Shaping a minibinder for an ErfK/YbiS/YcfS/YnhG family protein

The binder covers a patch of strands and loops where many arginines surround a few hydrophobic side chains. The target is an ErfK/YbiS/YcfS/YnhG family protein from Hyphomicrobiales, and the binder is a helical chain of 66 residues. All structures and binding changes here are computational predictions, not observations.

Target sequence: MLPAAPIQRRRSSAKLVVRALNAASQRGYLVFGPFRVPCALGRGGVKALKREGDMATPRGRFRLRGVVYNSDRGTRPRTALMLRRLRRTDGWCDTPSDRNYNRFVSLPYPKSAERLWREDAVYDIIIVLGYNDVPRIRNRGSAIFIHLARPGFLPTEGCVALRGGDLLRVLQAATRRSEIIIEI

Starting binder: MSLEEILKKMTKEQLDEFAKNTGYKSALEALEDNPYTFLAFLGGGPEDEEELEKLKKIVKEIAEER

Predicted structure:
């Protein structure tokens, strides 16, 4: 076992901590176990009380609910988290008044919903976070994930974005009890 | 389509096949380990604890009878 790869044997639930420099920062670092890796954050910075459309990454503590992956472009990732294979018809409803707000929906959908099967690679692996999901509060924001970073670590619309190798390390360390803590 | 409507149209075999794709041997195993995420991945999560318990019962009925 190489000293730089202790992640495969976690002794307790992995804690993931995102630290931003300040509330306006669009980048930060994710700390988990011995690792400290760069991440991209929302264009709107980090907010404790975000709203739908404000582009902010929510401050707080959230469960890692499960993983969605695109089997058309990659293999099933190794993880203890529950998996879902991405379908071309998968959407995520972001209409605050809709009964399926902040939930998977099938496309086409009569209300606004984000298409998850993207032509680019950013949603090839998604960790779904327990932000505003049980209970849901209208207009408090939706679709907050950990996903793959764009080239240049461009800001997200509120998600936490990682390099592919770093995201795979997170998946290998995570358990169903794992949480992400997003702080300044 | 609501998650209850989705479930009404599923057989035990379809439900267990879905569960295998999530990394479990069966729907009953997936439901016991992480009922919220299993239901959320099927077609939308429960609104509260009462709905969670209702949907768990429906899944169990399908998994055990069909």
């Amino acid at each position: 076992m190489l000293p730089a790869a202790p992640i495969q044997r976690r002794r307790s639930s992995a804690k993931l901590v995102v630290r931003a420099l300040n509330a306006a920062s669009q980048r930060g670092y994710l700390v988990f176990g011995p690792f400290r890796v760069p991440c991209a954050l929302g264009r709107g910075g980090v907010k404790a009380l975000k709203r739908e459309g404000d582009m902010a990454t929510p401050r707080g503590r959230f469960r890692l609910r499960g993983v969605v992956y695109n089997s058309d472009r990659g293999t099933r990732p190794r993880t203890a988290l529950m998996l879902r294979r991405l379908r071309r018809t998968d959407g995520w409803c972001d209409t605050p008044s809709d009964r399926n707000y902040n939930r998977f929906v099938s496309l086409p959908y009569p209300k606004s919903a984000e298409r998850l099967w993207r032509e680019d690679a950013v949603y090839d692996i998604i960790i779904v976070l327990g932000y505003n999901d049980v209970p849901r509060i209208r207009n408090r924001g939706s679709a907050i994930f950990i996903h793959l970073a764009r080239p240049g670590f461009l800001p997200t619309e509120g998600c936490v974005a990682l390099r592919g190798g770093d995201l795979l390390r997170v998946l290998q360390a995570a358990t169903r009890r794992s949480e992400i803590i997003i702080e300044i | 389509m609501s998650l209850e409507e989705i479930l009404k149209k599923m057989t035990k075999e379809q439900l267990d096949e879905f569960a295998k794709n999530t990394g479990y041997k069966s729907a009953l195993e997936a439901l016991e380990d992480n009922p919220y995420t299993f239901l959320a991945f099927l077609g939308g999560g429960p609104e509260d604890e009462e709905e969670l318990e209702k949907l768990k019962k429906i899944v169990k009925e399908i998994a055990e009878e069909r």

Each design is made from, and compared with, the best so far, called the template. Residues named below belong to the binder if numbered under 50, and to the target if over 60.

What do F38L and G43A do? F38, in helix 4, rests on the target's M82, and the loop residue G43 grazes F104. The predicted effect is negative, so the template stays. L38 still reaches M82, while A43 has no steady partner. A smaller side chain may cover the methionine less well, or the loop may need glycine's flexibility.

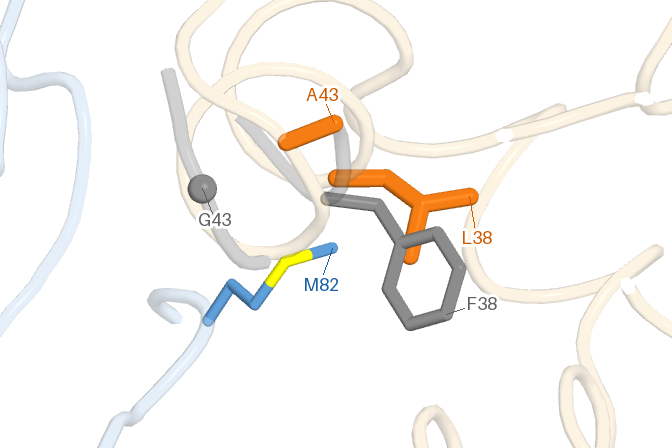
F38L and G43A with target M82, showing old side chains in gray, new ones in orange and the target in blue. Dashes in these pictures mark polar contacts in a single prediction; the text follows the consensus of the predictions, so the two can differ.

How do D33E, Y36E and F41Y fare? D33, in helix 3, forms a salt bridge with R176. In helix 4, Y36 lies against R65 and V134, and F41 nestles among G66, V68, M82, L83, R84 and F104. The replacements are predicted to be very damaging, and the binder cannot be placed reliably. Making two packing residues more polar is a plausible cause.

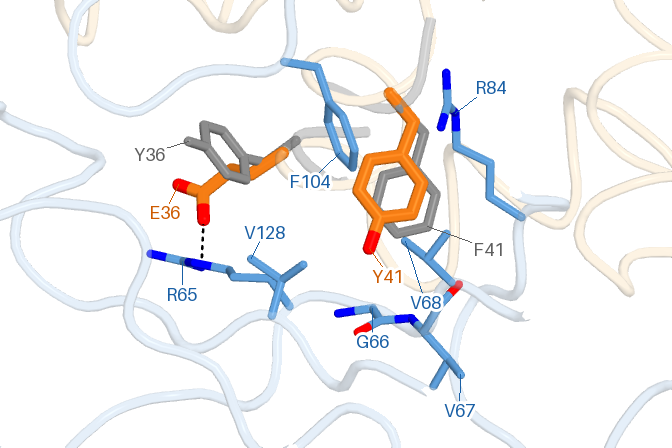
F41Y and Y36E with target R65, V68, R84 and F104.

What about N21L and T22S, in helix 2? N21 only brushes L83, while T22 touches M82 and L83 and shares a backbone hydrogen bond with the latter. The pair is predicted to strengthen binding, and this design becomes the template. L21 lies across L83, R84 and R85, its backbone bonding to R76, and S22 hydrogen-bonds to the L83 backbone. F41 also gains V67 and V128. Leucine probably suits the greasy stems of these arginines, though serine may share the credit.

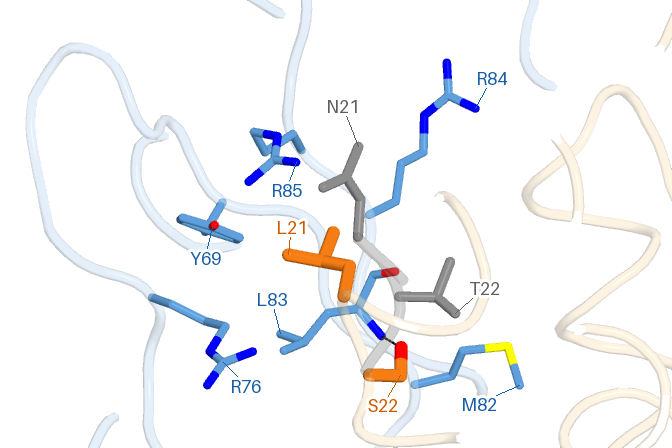
N21L and T22S with target R76, M82, L83, R84 and R85.

What follows from L21D, S22L and N34D? L21 and S22 hold the stretch around L83, and the loop residue N34 skims R65, M82 and R176. The design is predicted to weaken binding. D34 gains a salt bridge with R63, but D21 hardly reaches the target, and L22 leans on R84 without serine's hydrogen bond. Those losses seem to outweigh the new charge pair.

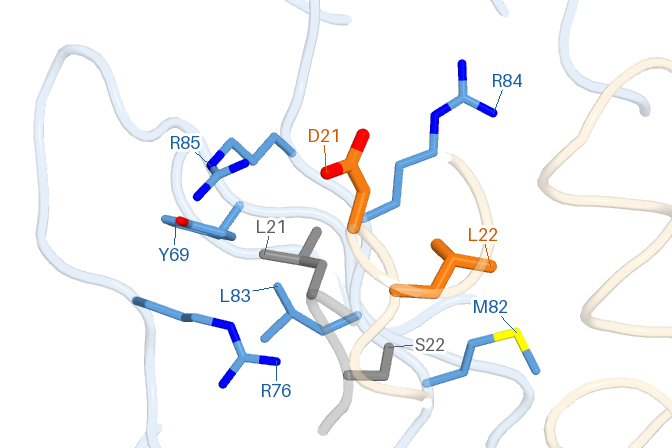
L21D and S22L with target M82, L83, R84 and R85.

And L21F, N34D and A40L? L21 covers L83 through R85, N34 has only glancing contacts, and A40 in helix 4 just reaches F104. The predicted effect is strongly positive, and all three enter the template. F21 adds packing against Y69 and R76, D34 pairs with R63 and R65, and L40 meets W92, R103 and F104. Fuller hydrophobic coverage and complementary charge probably both help, but their shares cannot be separated.

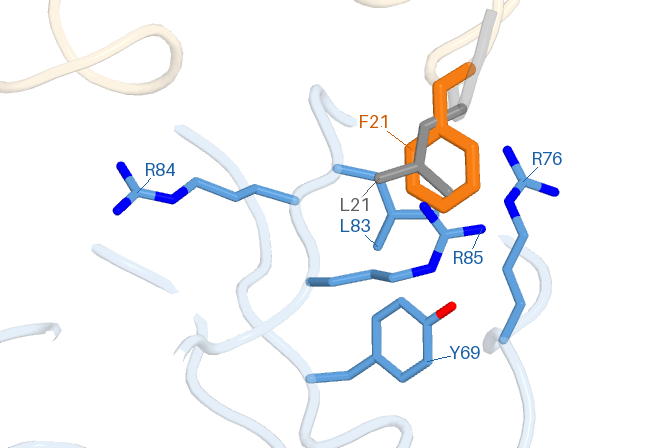
L21F with target Y69, R76, L83, R84 and R85.

Where do L40V, F41G and G45Q lead? L40 rests on W92, R103 and F104, F41 fills the hollow beside V68 and M82, and G45 in the loop grazes R103. They are predicted to diminish binding sharply, with no dependable placement of the binder. Removing the central ring while shortening its neighbor likely leaves the hydrophobic center unfilled.

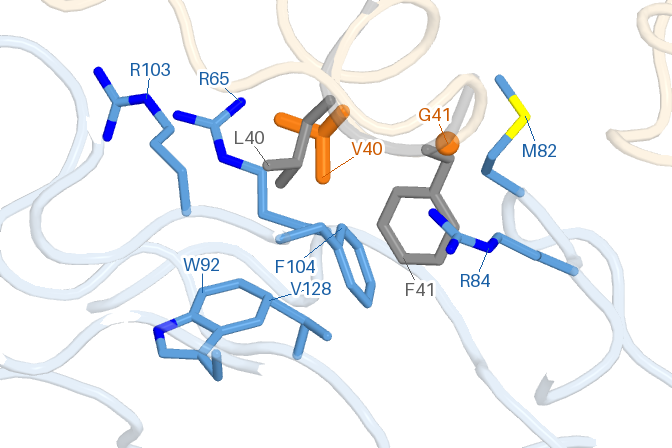
F41G and L40V, laid onto the template's pose, with target M82, W92, R103 and F104.

What happens with S22F, T37S and E47D? S22 bonds to the L83 backbone, T37 in helix 4 contacts R65 and M82, and E47 in the loop touches R99 and R136. The predicted effect is strongly negative, and the binding mode becomes uncertain. Phenylalanine cannot make serine's side-chain hydrogen bond and may crowd the site.

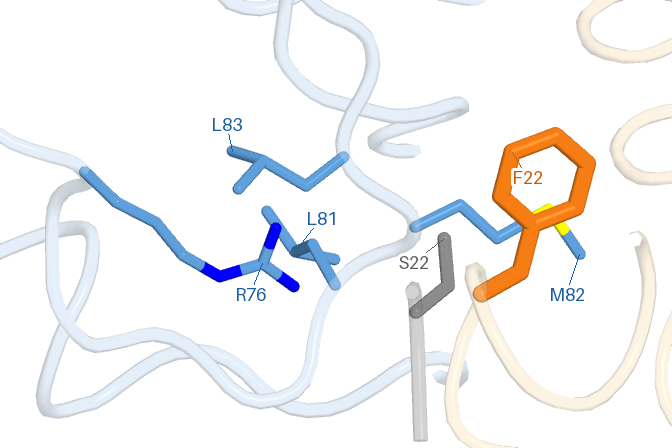
S22F with target R76, L81, M82 and L83.

How does the target take F21Y and Y24W? F21 spans Y69, R76 and L83 through R85, while Y24, in a loop, lies on M82 and hydrogen-bonds to R176. The pair is predicted to weaken binding. Y21 gains hydrogen bonds to Y69 and R85 but no longer packs against Y69 or R84, and W24 loses the bond to R176. The new polar contacts apparently do not repay these losses.

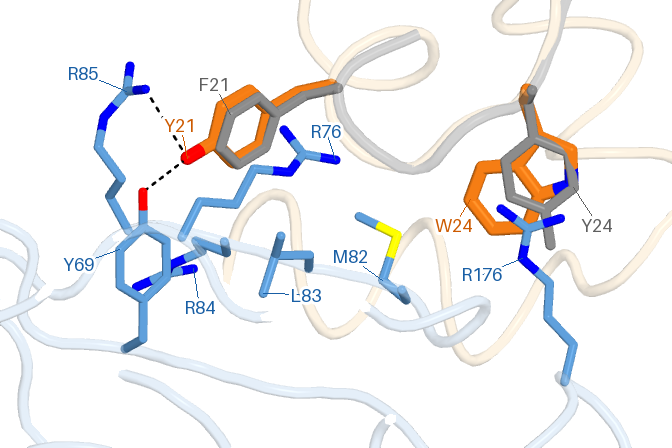
F21Y and Y24W with target Y69, M82, R85 and R176.

What comes of D33R and Y36W? D33 now pairs with R177, and Y36 touches R65, R103, D133 and V134, hydrogen-bonding to R103. The design is predicted to be highly damaging. R33 finds no lasting partner, and W36 keeps only V134. Arginine is probably repelled by the target's own arginines, and tryptophan seems to fit poorly.

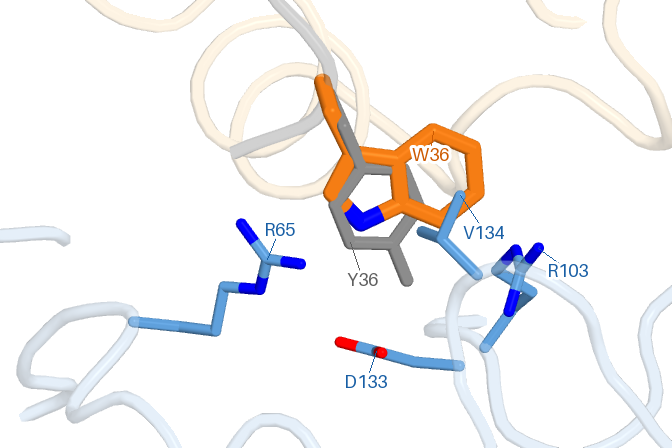
Y36W with target R65, R103, D133 and V134.

What is the effect of D34E and F41Y? D34 bridges R63 and R65, and F41 occupies the central hollow. They are predicted to weaken binding greatly. E34 keeps only R63. Y41 hydrogen-bonds to the backbone of G66 and V67 but loses V68 and R65, and T37 loses its hydrogen bond to R65. Small additions may be enough to upset this close fit.

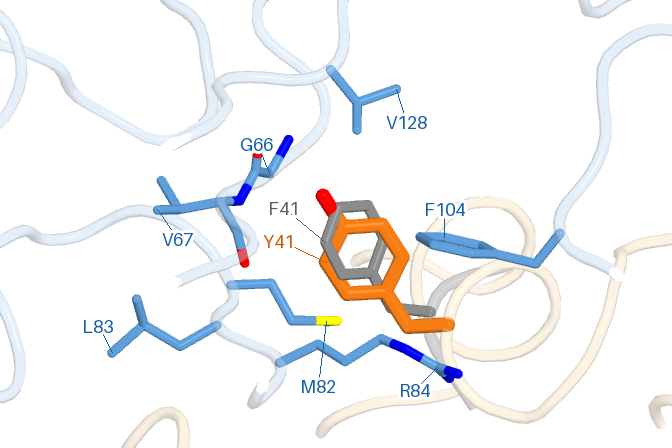
F41Y with target G66, V67, M82, R84 and F104.

How do Y24E, D33Q and D34E compare? Y24 contacts M82 and R176, D33 pairs with R177, and D34 with R63 and R65. The predicted effect is negative. E24 forms a salt bridge with R176, but Q33 gives up R177 and E34 again lets go of R65. Where an acid sits seems to matter as well as its charge.

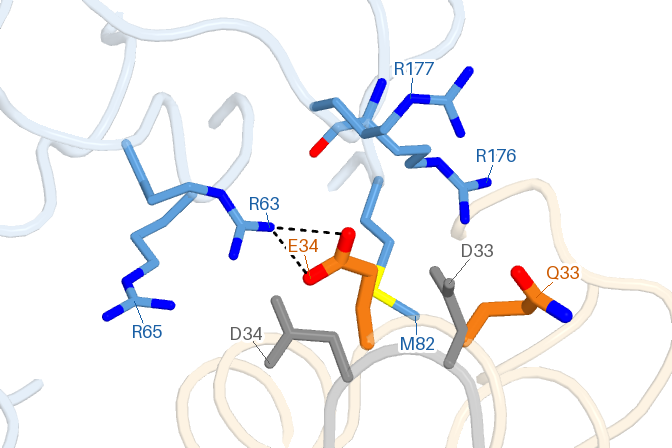
D34E and D33Q with target R63, R65, R176 and R177.

What if L40R is combined with F41L? Both old residues touch F104, with L40 extending to W92 and F41 to V68 and M82. The pair is predicted to diminish binding greatly. The binder shifts: R40 pairs with D90 but sits near the like-charged R87, L41 packs only against F104, and Y36 loses R65 and R103. Helix 4 appears to have lost its hydrophobic anchor.

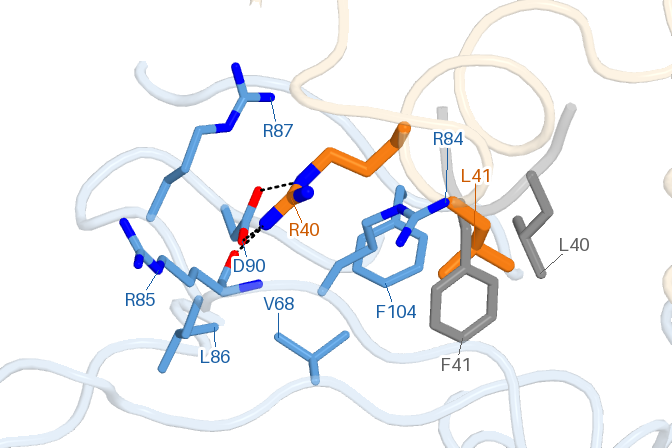
F41L and L40R with target R84, R87, D90 and F104.

What do Y36F, G43E and P46I bring? Y36 hydrogen-bonds to R103, as does the backbone of P46 in the loop, and G43 skims R84 and F104. The predicted effect is strongly negative. F36 keeps its packing without the hydrogen bond, E43 makes only fleeting contacts, I46 retains the backbone bond, and L40 loses W92. The missing hydroxyl or a reshaped loop could be responsible.

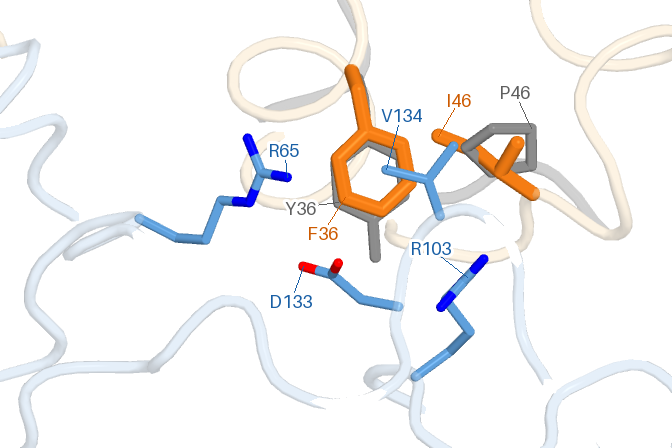
Y36F and P46I with target R65, R103, D133 and V134.

How do F21E and G43V turn out? F21 spreads over Y69, R76 and L83 through R85, while G43 is scarcely in contact. The pair is predicted to be tolerated, with about the same result, and the template is kept. E21 trades the packing for a salt bridge with R85, and V43 has no steady contact. Glutamate may reach a partner that the shorter aspartate missed, so a ring seems not to be essential here.

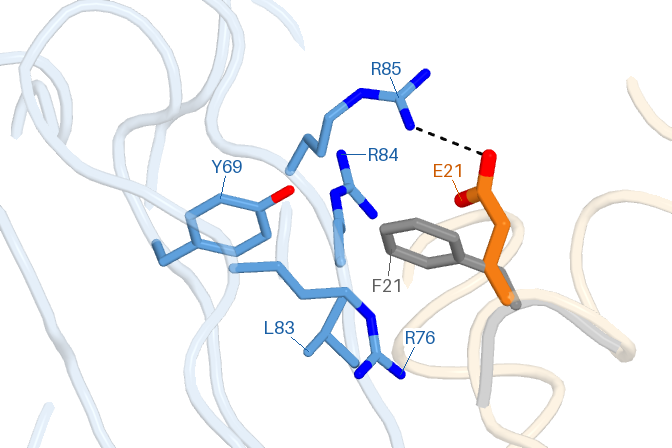
F21E with target Y69, R76, L83, R84 and R85.

What about S22Q, L40F and L42W? S22 sits against M82 and the L83 backbone, L40 against W92, R103 and F104, and L42 in helix 4 brushes R84 and R87. The design is predicted to be severely damaging, and no trustworthy complex emerges. All three side chains grow, so crowding is a reasonable guess.

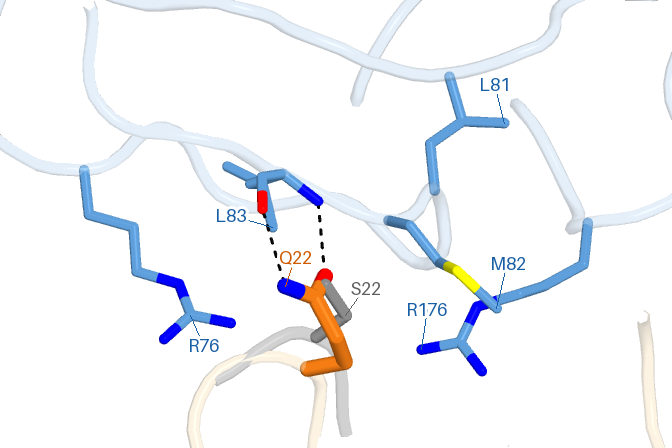
S22Q with target M82, L83 and R176.

And Y36F with L42D? Y36 offers its hydroxyl to R103, while L42 is marginal to the interface. They are predicted to weaken binding drastically, leaving the binder's position in doubt. The hydroxyl is again missing, but aspartate could also destabilize the binder's own helix.

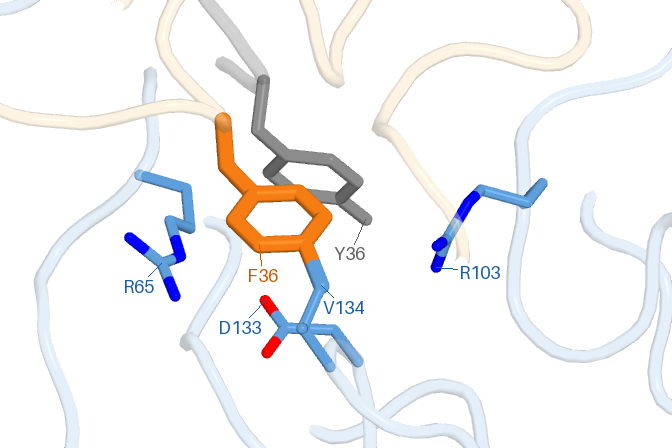
Y36F with target R65, R103, D133 and V134.

What do G43R and G45A do to the loop? G43 lightly touches R84 and F104, and G45 grazes R103. The predicted effect is negative. A45 packs against R103, but R43 approaches R87, L40 loses R103 and F41 loses V68. Repulsion between the arginines may unsettle the nearby packing.

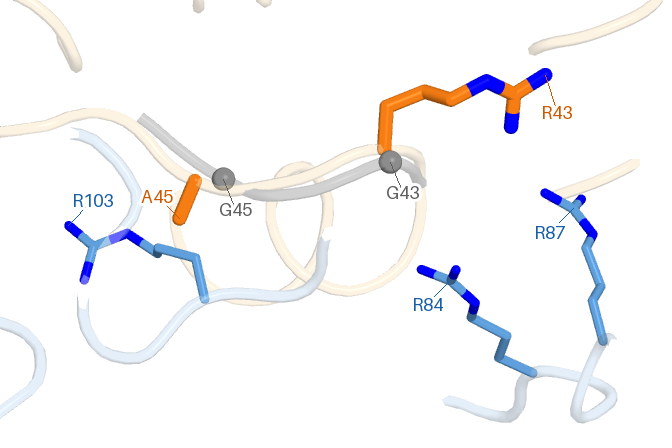
G43R and G45A with target R84, R87 and R103.

What results from F21R and Y36L? F21 lies among Y69, R76 and L83 through R85, and Y36 between R65, R103, D133 and V134. The pair is predicted to diminish binding steeply. R21 keeps only the backbone bond to R76, L36 loses R103 and D133, and L40 slips off W92 and F104. A positive charge among arginines and the loss of tyrosine probably both contribute.

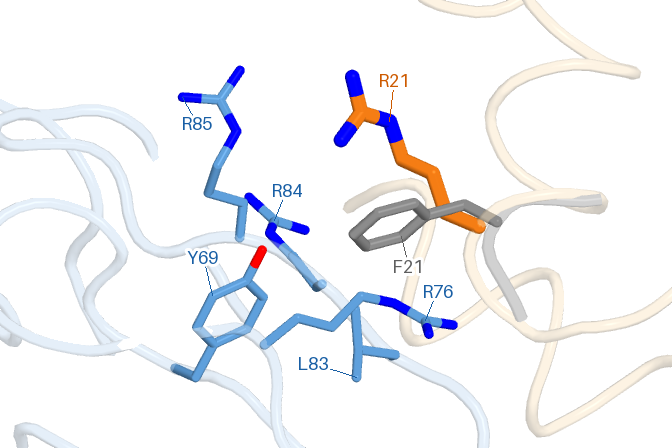
F21R with target Y69, R76, L83, R84 and R85.

The best design overall is the template carrying N21F, T22S, N34D and A40L relative to the start. It is predicted to boost binding greatly, and its interface is modelled with confidence.

Final binder: MSLEEILKKMTKEQLDEFAKFSGYKSALEALEDDPYTFLLFLGGGPEDEEELEKLKKIVKEIAEER

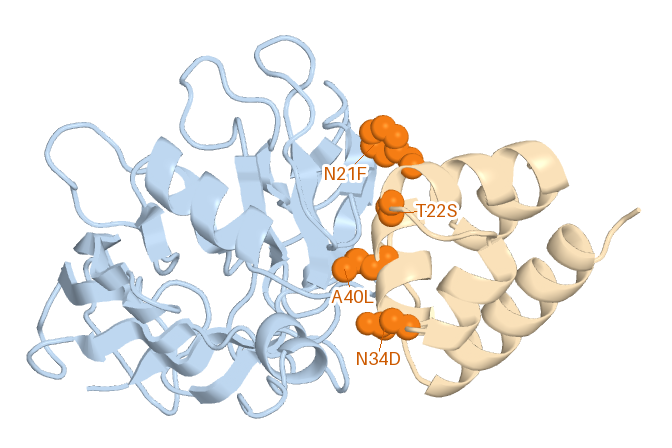
The final complex, with the target pale blue, the binder pale orange and side chains that differ from the start as orange spheres.

The predictions favor a hydrophobic center on the binder, with phenylalanine at 41 against the target's V68, M82 and F104, and leucine at 40 against W92. Around it they favor tyrosine at 36 for R103, tyrosine at 24 for R176, and a small hydroxyl-bearing residue at 22 for the L83 backbone. Aspartates at 33 and 34 suit R177, R63 and R65. Position 21 takes phenylalanine for broad packing, or possibly glutamate for R85. Since the replacements always come in groups, these preferences are inferred. The predictions argue against adding arginine opposite this positive surface, enlarging position 22, lengthening D34, or replacing Y36 or F41 even with close relatives.